# Reading a nanobody interface on ribosomal protein uL18

The target is uL18, a protein of the large ribosomal subunit, from Actinomycetes; the sequence used may cover just one domain.

Target sequence: MVGTPQRPRLVVTRSQRHVFVQIVDDSKGITLASASTMEKDLRAASETKSDKARSVGALVAERAKAAGIDAVVFDRGGNKYHGRVAAVADGAREAGLTL

The site is mostly helical, taking in target L42, the stretch from D51 to E62 and the stretch from D90 to A95, along with loop residues such as E47. The binder is a nanobody (VHH), numbered sequentially along its chain and not by an antibody scheme.

Starting design: QVQLVESGGGLVQAGGTLKLSCAASGSISRFFYMAWYRQAPGKQRELVASIIGKSIKVYADSVKGRFTISKDNAENTLYLRMNSLKPEDTAVYYCKAVRRRGGGHEAYWGQGTQVTVSS

A model of the two together, with the target as the first chain:
């Protein structure tokens, strides 16, 4: 799956405990925005893993929009589209990113 | 249908403080995403601050350390406390709330409240 400079790739990586999300410009091989459940505010939150994943989605979407990115291609990173992966997509849409 | 009504704007001298309110006609506990945006004349609407989920707060770099976003679920109100105001903060400030509904998402916007900071 490949994004474009105008519609970069949103990549989800998850472990048992954490979710990491990057927005990548594949043409330059650089990360344009990122967020994860390891961040101080998300680690401190009392929310469920699914709600934290939704928060990460919204957070990365706001960071992307601050960098001038309004739309992405969603890359499940080999994960099925459910649970925490779907929660990331929901959060990103709630913060106004087109997926 | 949820209505959002902003208030608390006005004219203030640089260095001053204002507190904006966004009263919702229904429960705000259902909104995963709530935010303040602003739009200065001739410019595009920009994010000022947001609350994501229960307690995650995000601020634009230009307002960090000066503005505080908060909400009160009992009063169904979103707040923005603005300290150390600058002329560059002059704008119409808009409240935004988003919830999941059916298979999609619904975004609600208030009508805005004018903030004017004189030098």
């Amino acid at each position: 799956m490949v994004g474009t400079p105008q519609r970069p790739r949103l990549v989800v990586t998850r472990s048992q405990r954490h979710v990491f999300v990057q927005i990548v410009d594949d043409s330059k091989g650089i990360t344009l925005a990122s967020a994860s459940t390891m961040e101080k505010d998300l680690r401190a939150a009392s929310e469920t893993k699914s709600d934290k994943a939704r928060s990460v989605g919204a957070l990365v979407a706001e960071r992307a929009k601050a960098a001038g990115i309004d739309a992405v291609v969603f890359d499940r990173g080999g994960n099925k589209y459910h649970g925490r992966v779907a929660a990331v997509a929901d959060g990103a849409r709630e913060a106004g990113l087109t997926l | 249908q949820v209505q959002l009504v902003e208030s608390g704007g006005g004219l203030v001298q640089a260095g001053g403080t204002l507190k904006l309110s966004c009263a919702a006609s229904g429960s705000i506990s259902r909104f995963f995403y709530m935010a303040w945006y602003r739009q200065a004349p001739g410019k595009q609407r920009e994010l000022v601050a947001s609350i994501i989920g229960k307690s995650i707060k995000v601020y634009a770099d230009s307002v960090k350390g000066r503005f505080t976003i908060s909400k009160d679920n009992a009063e169904n109100t979103l707040y923005l406390r603005m300290n150390s105001l600058k002329p560059e903060d002059t704008a119409v400030y808009y409240c935004k709330a988003v919830r999941r509904r059916g298979g999609g998402h619904e975004a609600y916007w208030g009508q805005g409240t004018q903030v004017t900071v004189s030098s």

Every structure and binding outcome here is a computed prediction, with no experimental measurement behind it. Each mutant is made from the running best, initially the starting design, and compared with it.

## 1. G53P

Q: Binder G53, in CDR2, only grazes target E47 and S55. If the G53P mutant were made, would it be predicted to lose grip?

A: Yes, its predicted grip loosens greatly, and no reliable bound pose emerges. Proline restricts the backbone, so it may forbid a loop shape that glycine allows.

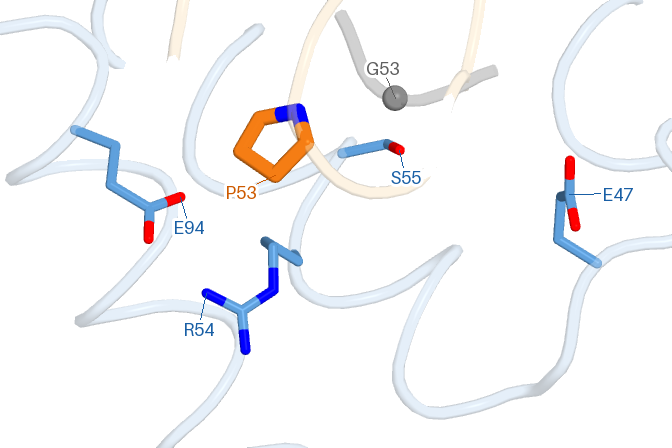
G53P near target E47, R54, S55 and E94, with the old side chain gray, the new one orange and target residues blue. Only one of the repeated predictions is pictured each time, with dashes for its possible hydrogen bonds; the text counts only contacts that most of the models share.

## 2. V98K

Q: Binder V98, in CDR3, rests against target E94. Does V98K improve predicted recognition?

A: No, predicted recognition is far worse, and the complex cannot be modelled with confidence. Lysine might pair with a glutamate in principle, but this spot probably suits a compact nonpolar group better.

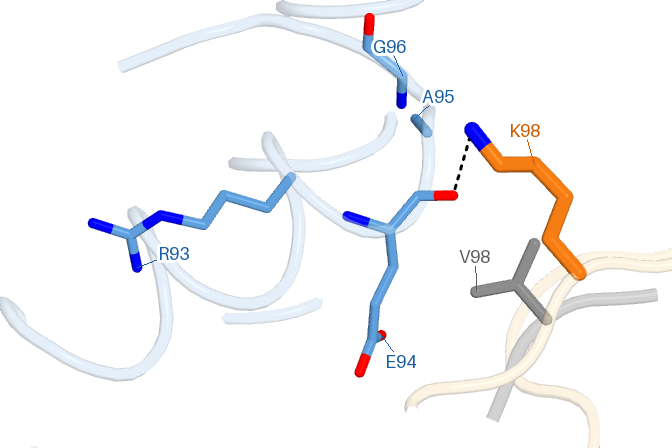
V98K beside target R93, E94, A95 and G96.

## 3. Y33L

Q: Binder Y33, in CDR1, hydrogen-bonds to target E62 and packs against E62, E94 and A95. Does Y33L leave predicted binding intact?

A: No, it impairs predicted binding. Leucine still touches E62 and A95 but loses the hydrogen bond and the E94 contact. Among other shifts, binder V98 leaves E94 and binder R100 approaches the like-charged target R54. The lost hydroxyl is a plausible cause.

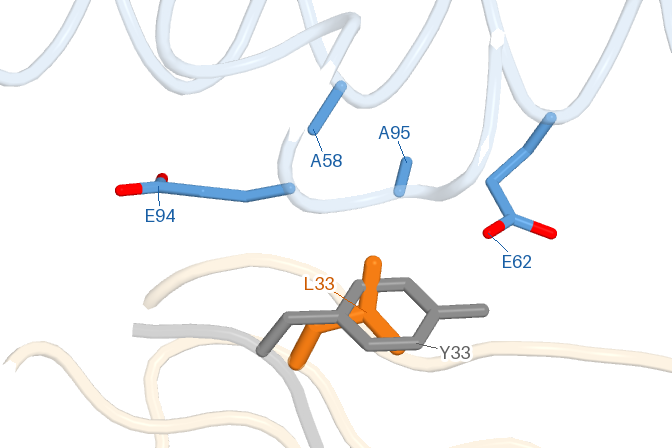
Y33L among target A58, E62, E94 and A95.

## 4. S50T

Q: Binder S50, in CDR2, also hydrogen-bonds to target E62. Does S50T make the nanobody a weaker binder in the model?

A: Not weaker, just about equivalent, so the running best keeps serine. Threonine touches E62 without the hydrogen bond, and binder L47 loses its E62 contact. A new hydrogen bond from binder Y37 to target K65 and packing of binder I56 on target D41 may compensate.

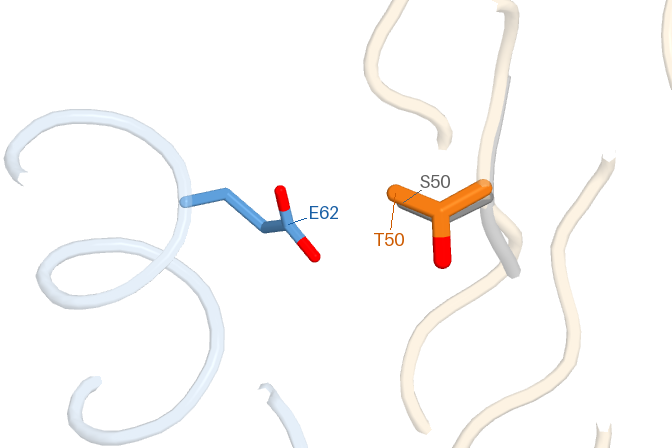
S50T next to target E62.

## 5. Y33F

Q: Binder Y33 lays its ring against target E62, E94 and A95 and hydrogen-bonds to E62. Would the Y33F mutant be expected to lose grip?

A: Yes, the expected grip loosens sharply, with no dependable pose. Only the hydroxyl is removed, which suggests that its bond to E62 matters. The contacts do not explain why leucine, also lacking it, suffers less.

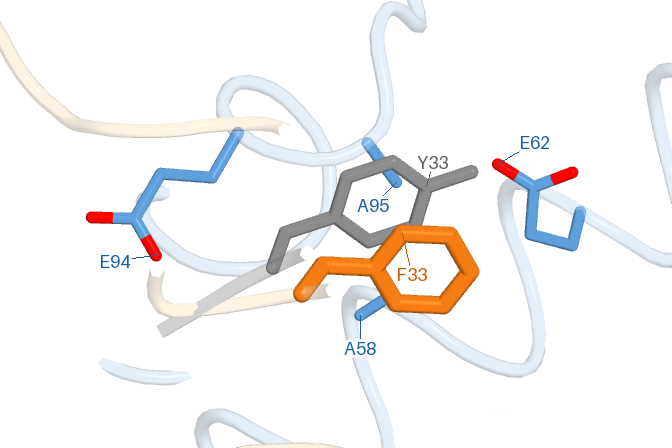
Y33F with target A58, E62, E94 and A95.

## 6. G53R

Q: Binder G53 has no side chain and lies at the margin of target E47 and S55. Does G53R improve computed recognition?

A: No, computed recognition worsens greatly, and the binder finds no convincing placement. With proline also faring badly, the loop seems to need glycine's small size or backbone freedom.

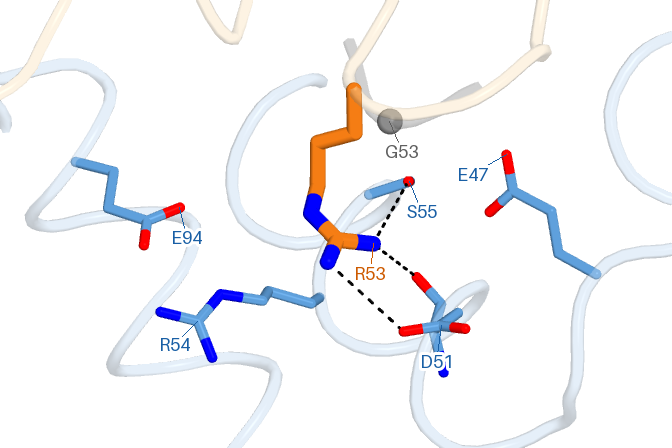
G53R near target E47, D51, R54, S55 and E94.

## 7. S50Q

Q: Binder S50 reaches target E62 with a short hydroxyl side chain. Does S50Q leave modelled binding intact?

A: No, modelled binding is severely impaired, and the pose becomes uncertain. Glutamine can donate hydrogen bonds too, but since threonine is tolerated, the likely problem is its length.

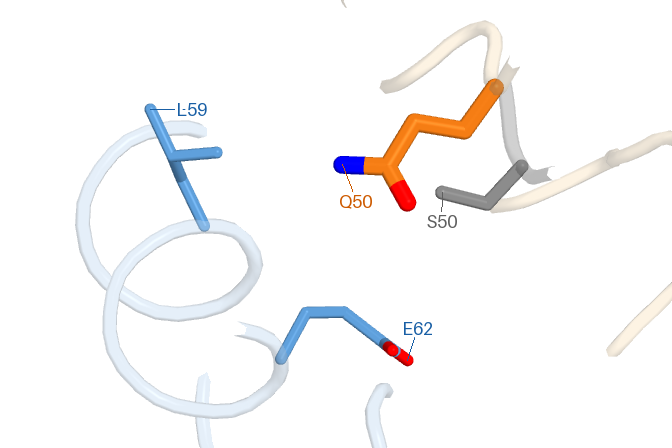
S50Q beside target L59 and E62.

## 8. F32L

Q: Binder F32, in CDR1, lies against target R54, S55 and E94. Might F32L make this a weaker predicted binder?

A: Yes, a much weaker one by prediction. Leucine keeps R54 and E94 but misses target S55, and binder R100 comes close to the positive R54. A flat ring probably covers this helix surface better than a branched chain does.

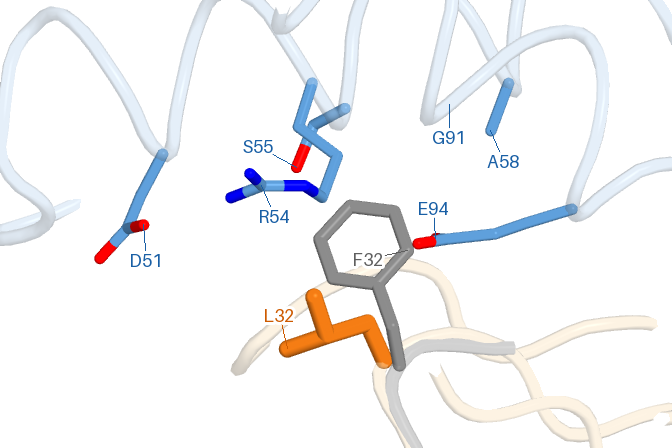
F32L among target D51, R54, S55, A58 and E94.

## 9. Y33A

Q: Binder Y33 spans target E62, E94 and A95, with a hydrogen bond to E62. Would Y33A loosen the predicted grip?

A: Yes, the predicted grip is far looser, and no trustworthy pose remains. Alanine gives up both ring and hydroxyl. Every replacement tried here lacks that hydroxyl and falls behind, pointing to a need for tyrosine itself.

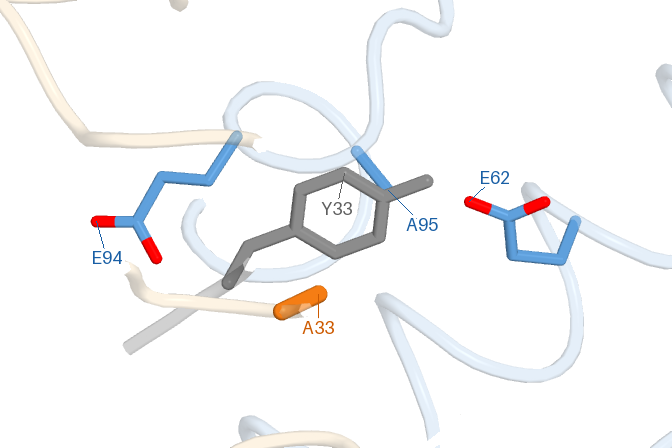
Y33A facing target E62, E94 and A95.

## 10. F32Y

Q: The ring of binder F32 contacts target R54, S55 and E94. Does F32Y confer better recognition in the model?

A: No, modelled recognition is far poorer, without a well-defined pose. The added hydroxyl may be crowded or buried without a partner. Together with the leucine result, this suggests a close fit around phenylalanine.

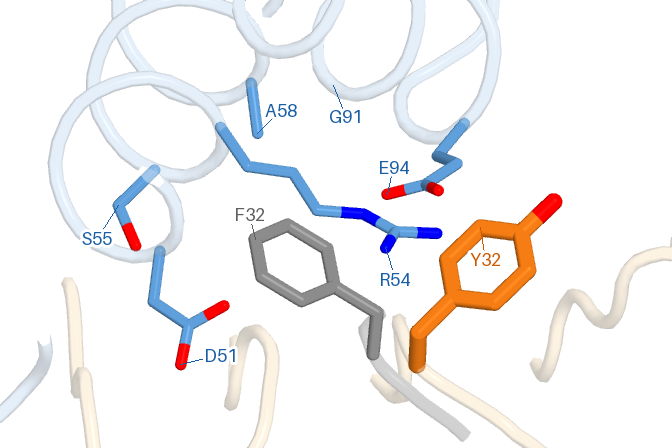
F32Y among target D51, R54, S55, A58 and E94.

## 11. S55G

Q: The binder's own S55, in CDR2, just brushes target E47. Does S55G leave computed binding intact?

A: No, computed binding suffers. Glycine makes no lasting target contact, and binder Y33 loses its packing on target E94. So light an original contact hardly explains the loss; glycine may make the loop too flexible.

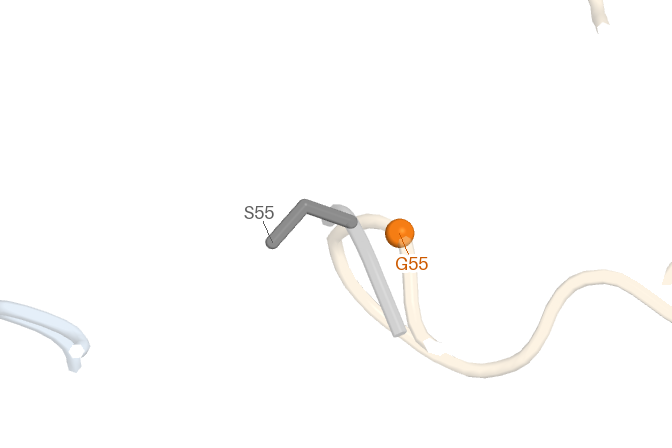
The binder's S55G mutation, with no target residue close enough to be drawn.

## 12. R100K

Q: Binder R100, in CDR3, forms a salt bridge with target D90. Is R100K predicted to give a weaker binder?

A: Not weaker; stronger, in fact, by prediction, and this mutant becomes the running best. Lysine keeps the salt bridge and also packs against D90. Its slimmer tip may settle more easily by this aspartate while supplying the same charge.

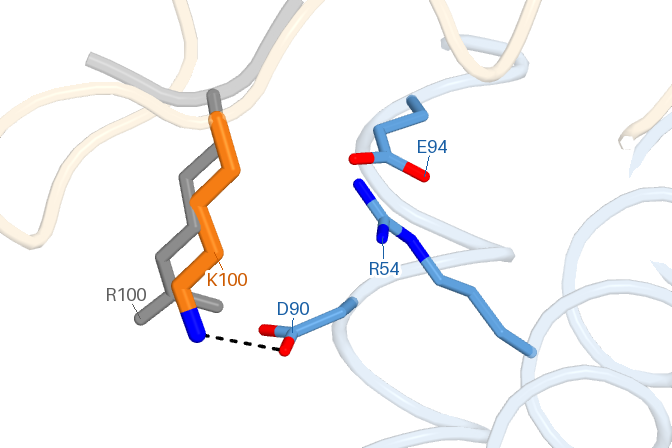
R100K with target R54, D90 and E94.

## 13. H105R

Q: In the running best, which now carries K100, binder H105 in CDR3 packs against target D90, R93 and E94. Would H105R be expected to lose grip?

A: Yes, the expected grip weakens greatly. Arginine gains a salt bridge to D90 and still touches R93 and E94, but brings positive charge close to R93. Binder K100 loses its packing on D90 and binder Y33 its packing on E94. Repulsion and disturbed neighbours probably outweigh both the new bridge and a new hydrogen bond from binder K54 to target S46.

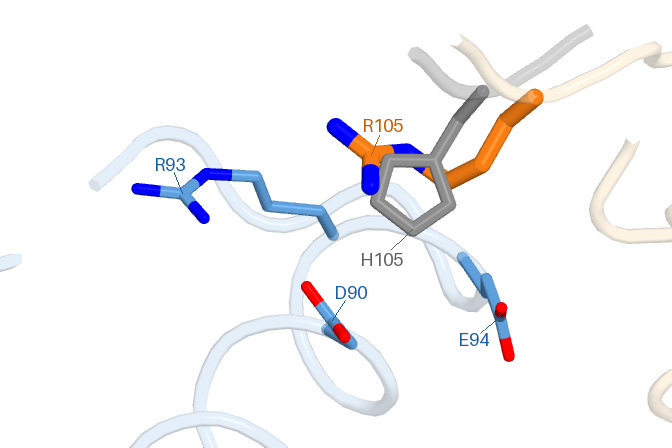
H105R against target D90, R93 and E94.

## 14. K100F

Q: Binder K100 both packs on target D90 and pairs with its charge. Does K100F improve predicted recognition?

A: No, predicted recognition falls steeply, and no credible pose is found. Phenylalanine cannot form the salt bridge that arginine and lysine share, so positive charge appears important here.

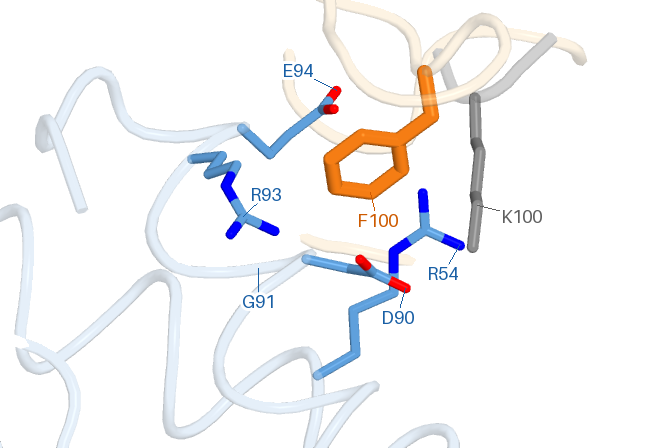
K100F near target R54, D90, R93 and E94.

## 15. I52H

Q: Binder I52, in CDR2, sits on target S55, A58 and L59. Does I52H leave modelled binding intact?

A: Yes, and it greatly improves modelled binding, so H52 joins K100 in the running best. Histidine keeps that packing and adds hydrogen bonds to target S55 and E62. Its ring likely suits this partly polar patch by both covering it and bonding to it.

Nearby, binder F32 trades target E94 for D51, binder Y33 gains target A58, and binder S55 gains a backbone hydrogen bond with target E47. Binder I56 leaves target L42.

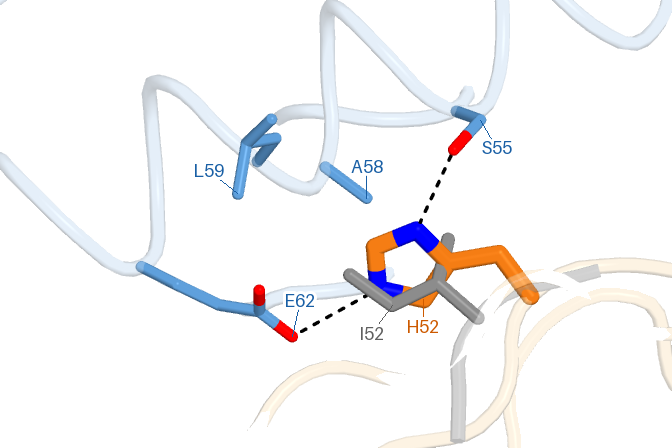
I52H over target S55, A58, L59 and E62.

## 16. S55N

Q: Binder S55 now hydrogen-bonds to target E47 through both backbone and side chain. Does S55N make for a weaker predicted binder?

A: Not weaker, just about equal in the prediction, and serine stays. Asparagine retains only the backbone bond, so serine's side-chain bond seems dispensable. Given the earlier glycine result, a small polar side chain may serve mainly to steady the loop.

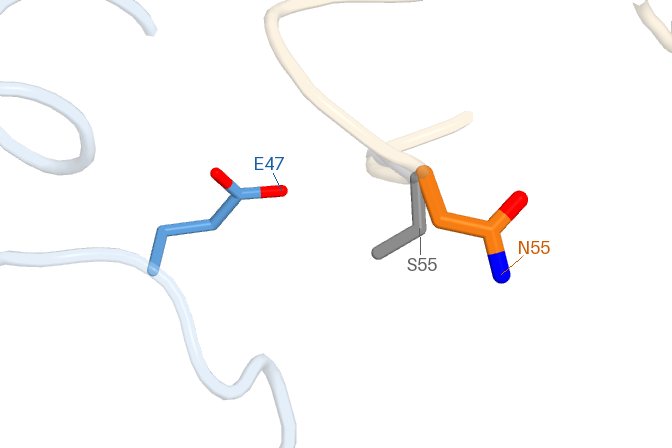
The binder's S55N mutation beside target E47.

## What this target wants from a binder

The best design overall carries R100K and I52H. It is predicted to bind far better than the starting design, with a confidently modelled interface.

Final design: QVQLVESGGGLVQAGGTLKLSCAASGSISRFFYMAWYRQAPGKQRELVASIHGKSIKVYADSVKGRFTISKDNAENTLYLRMNSLKPEDTAVYYCKAVRKRGGGHEAYWGQGTQVTVSS

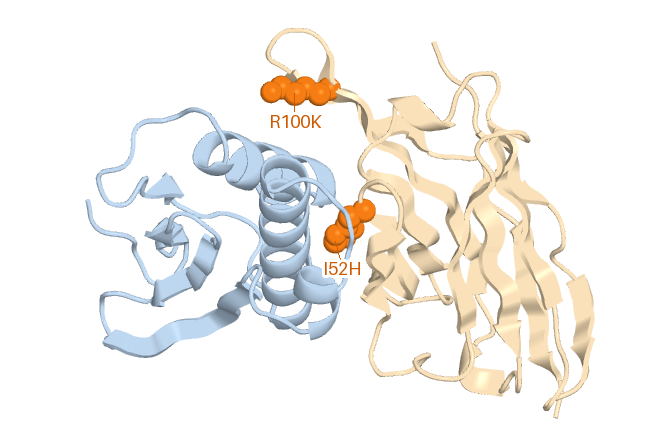
The whole final complex, with the target pale blue, the binder pale orange and side chains that differ from the start as orange spheres.

The predictions favor hydrogen-bond donors around target E62: tyrosine at binder position 33, histidine at 52 and a small residue at 50, either serine or threonine. They favor phenylalanine at binder 32, lying across target D51, R54 and S55.

In CDR3, they favor lysine at 100 against target D90, compact valine at 98 against E94, and histidine at 105 beside R93. By the target's E47 loop, they favor glycine at binder 53 and serine or asparagine at binder 55.

They disfavor removing the hydroxyl at binder 33 or adding one at 32, shrinking 32 to leucine, putting a long side chain at 50, replacing glycine at 53 or introducing it at 55, and losing the charge at 100. Extra positive charge at 98 or 105 is also predicted to hurt, despite the acidic target residues nearby.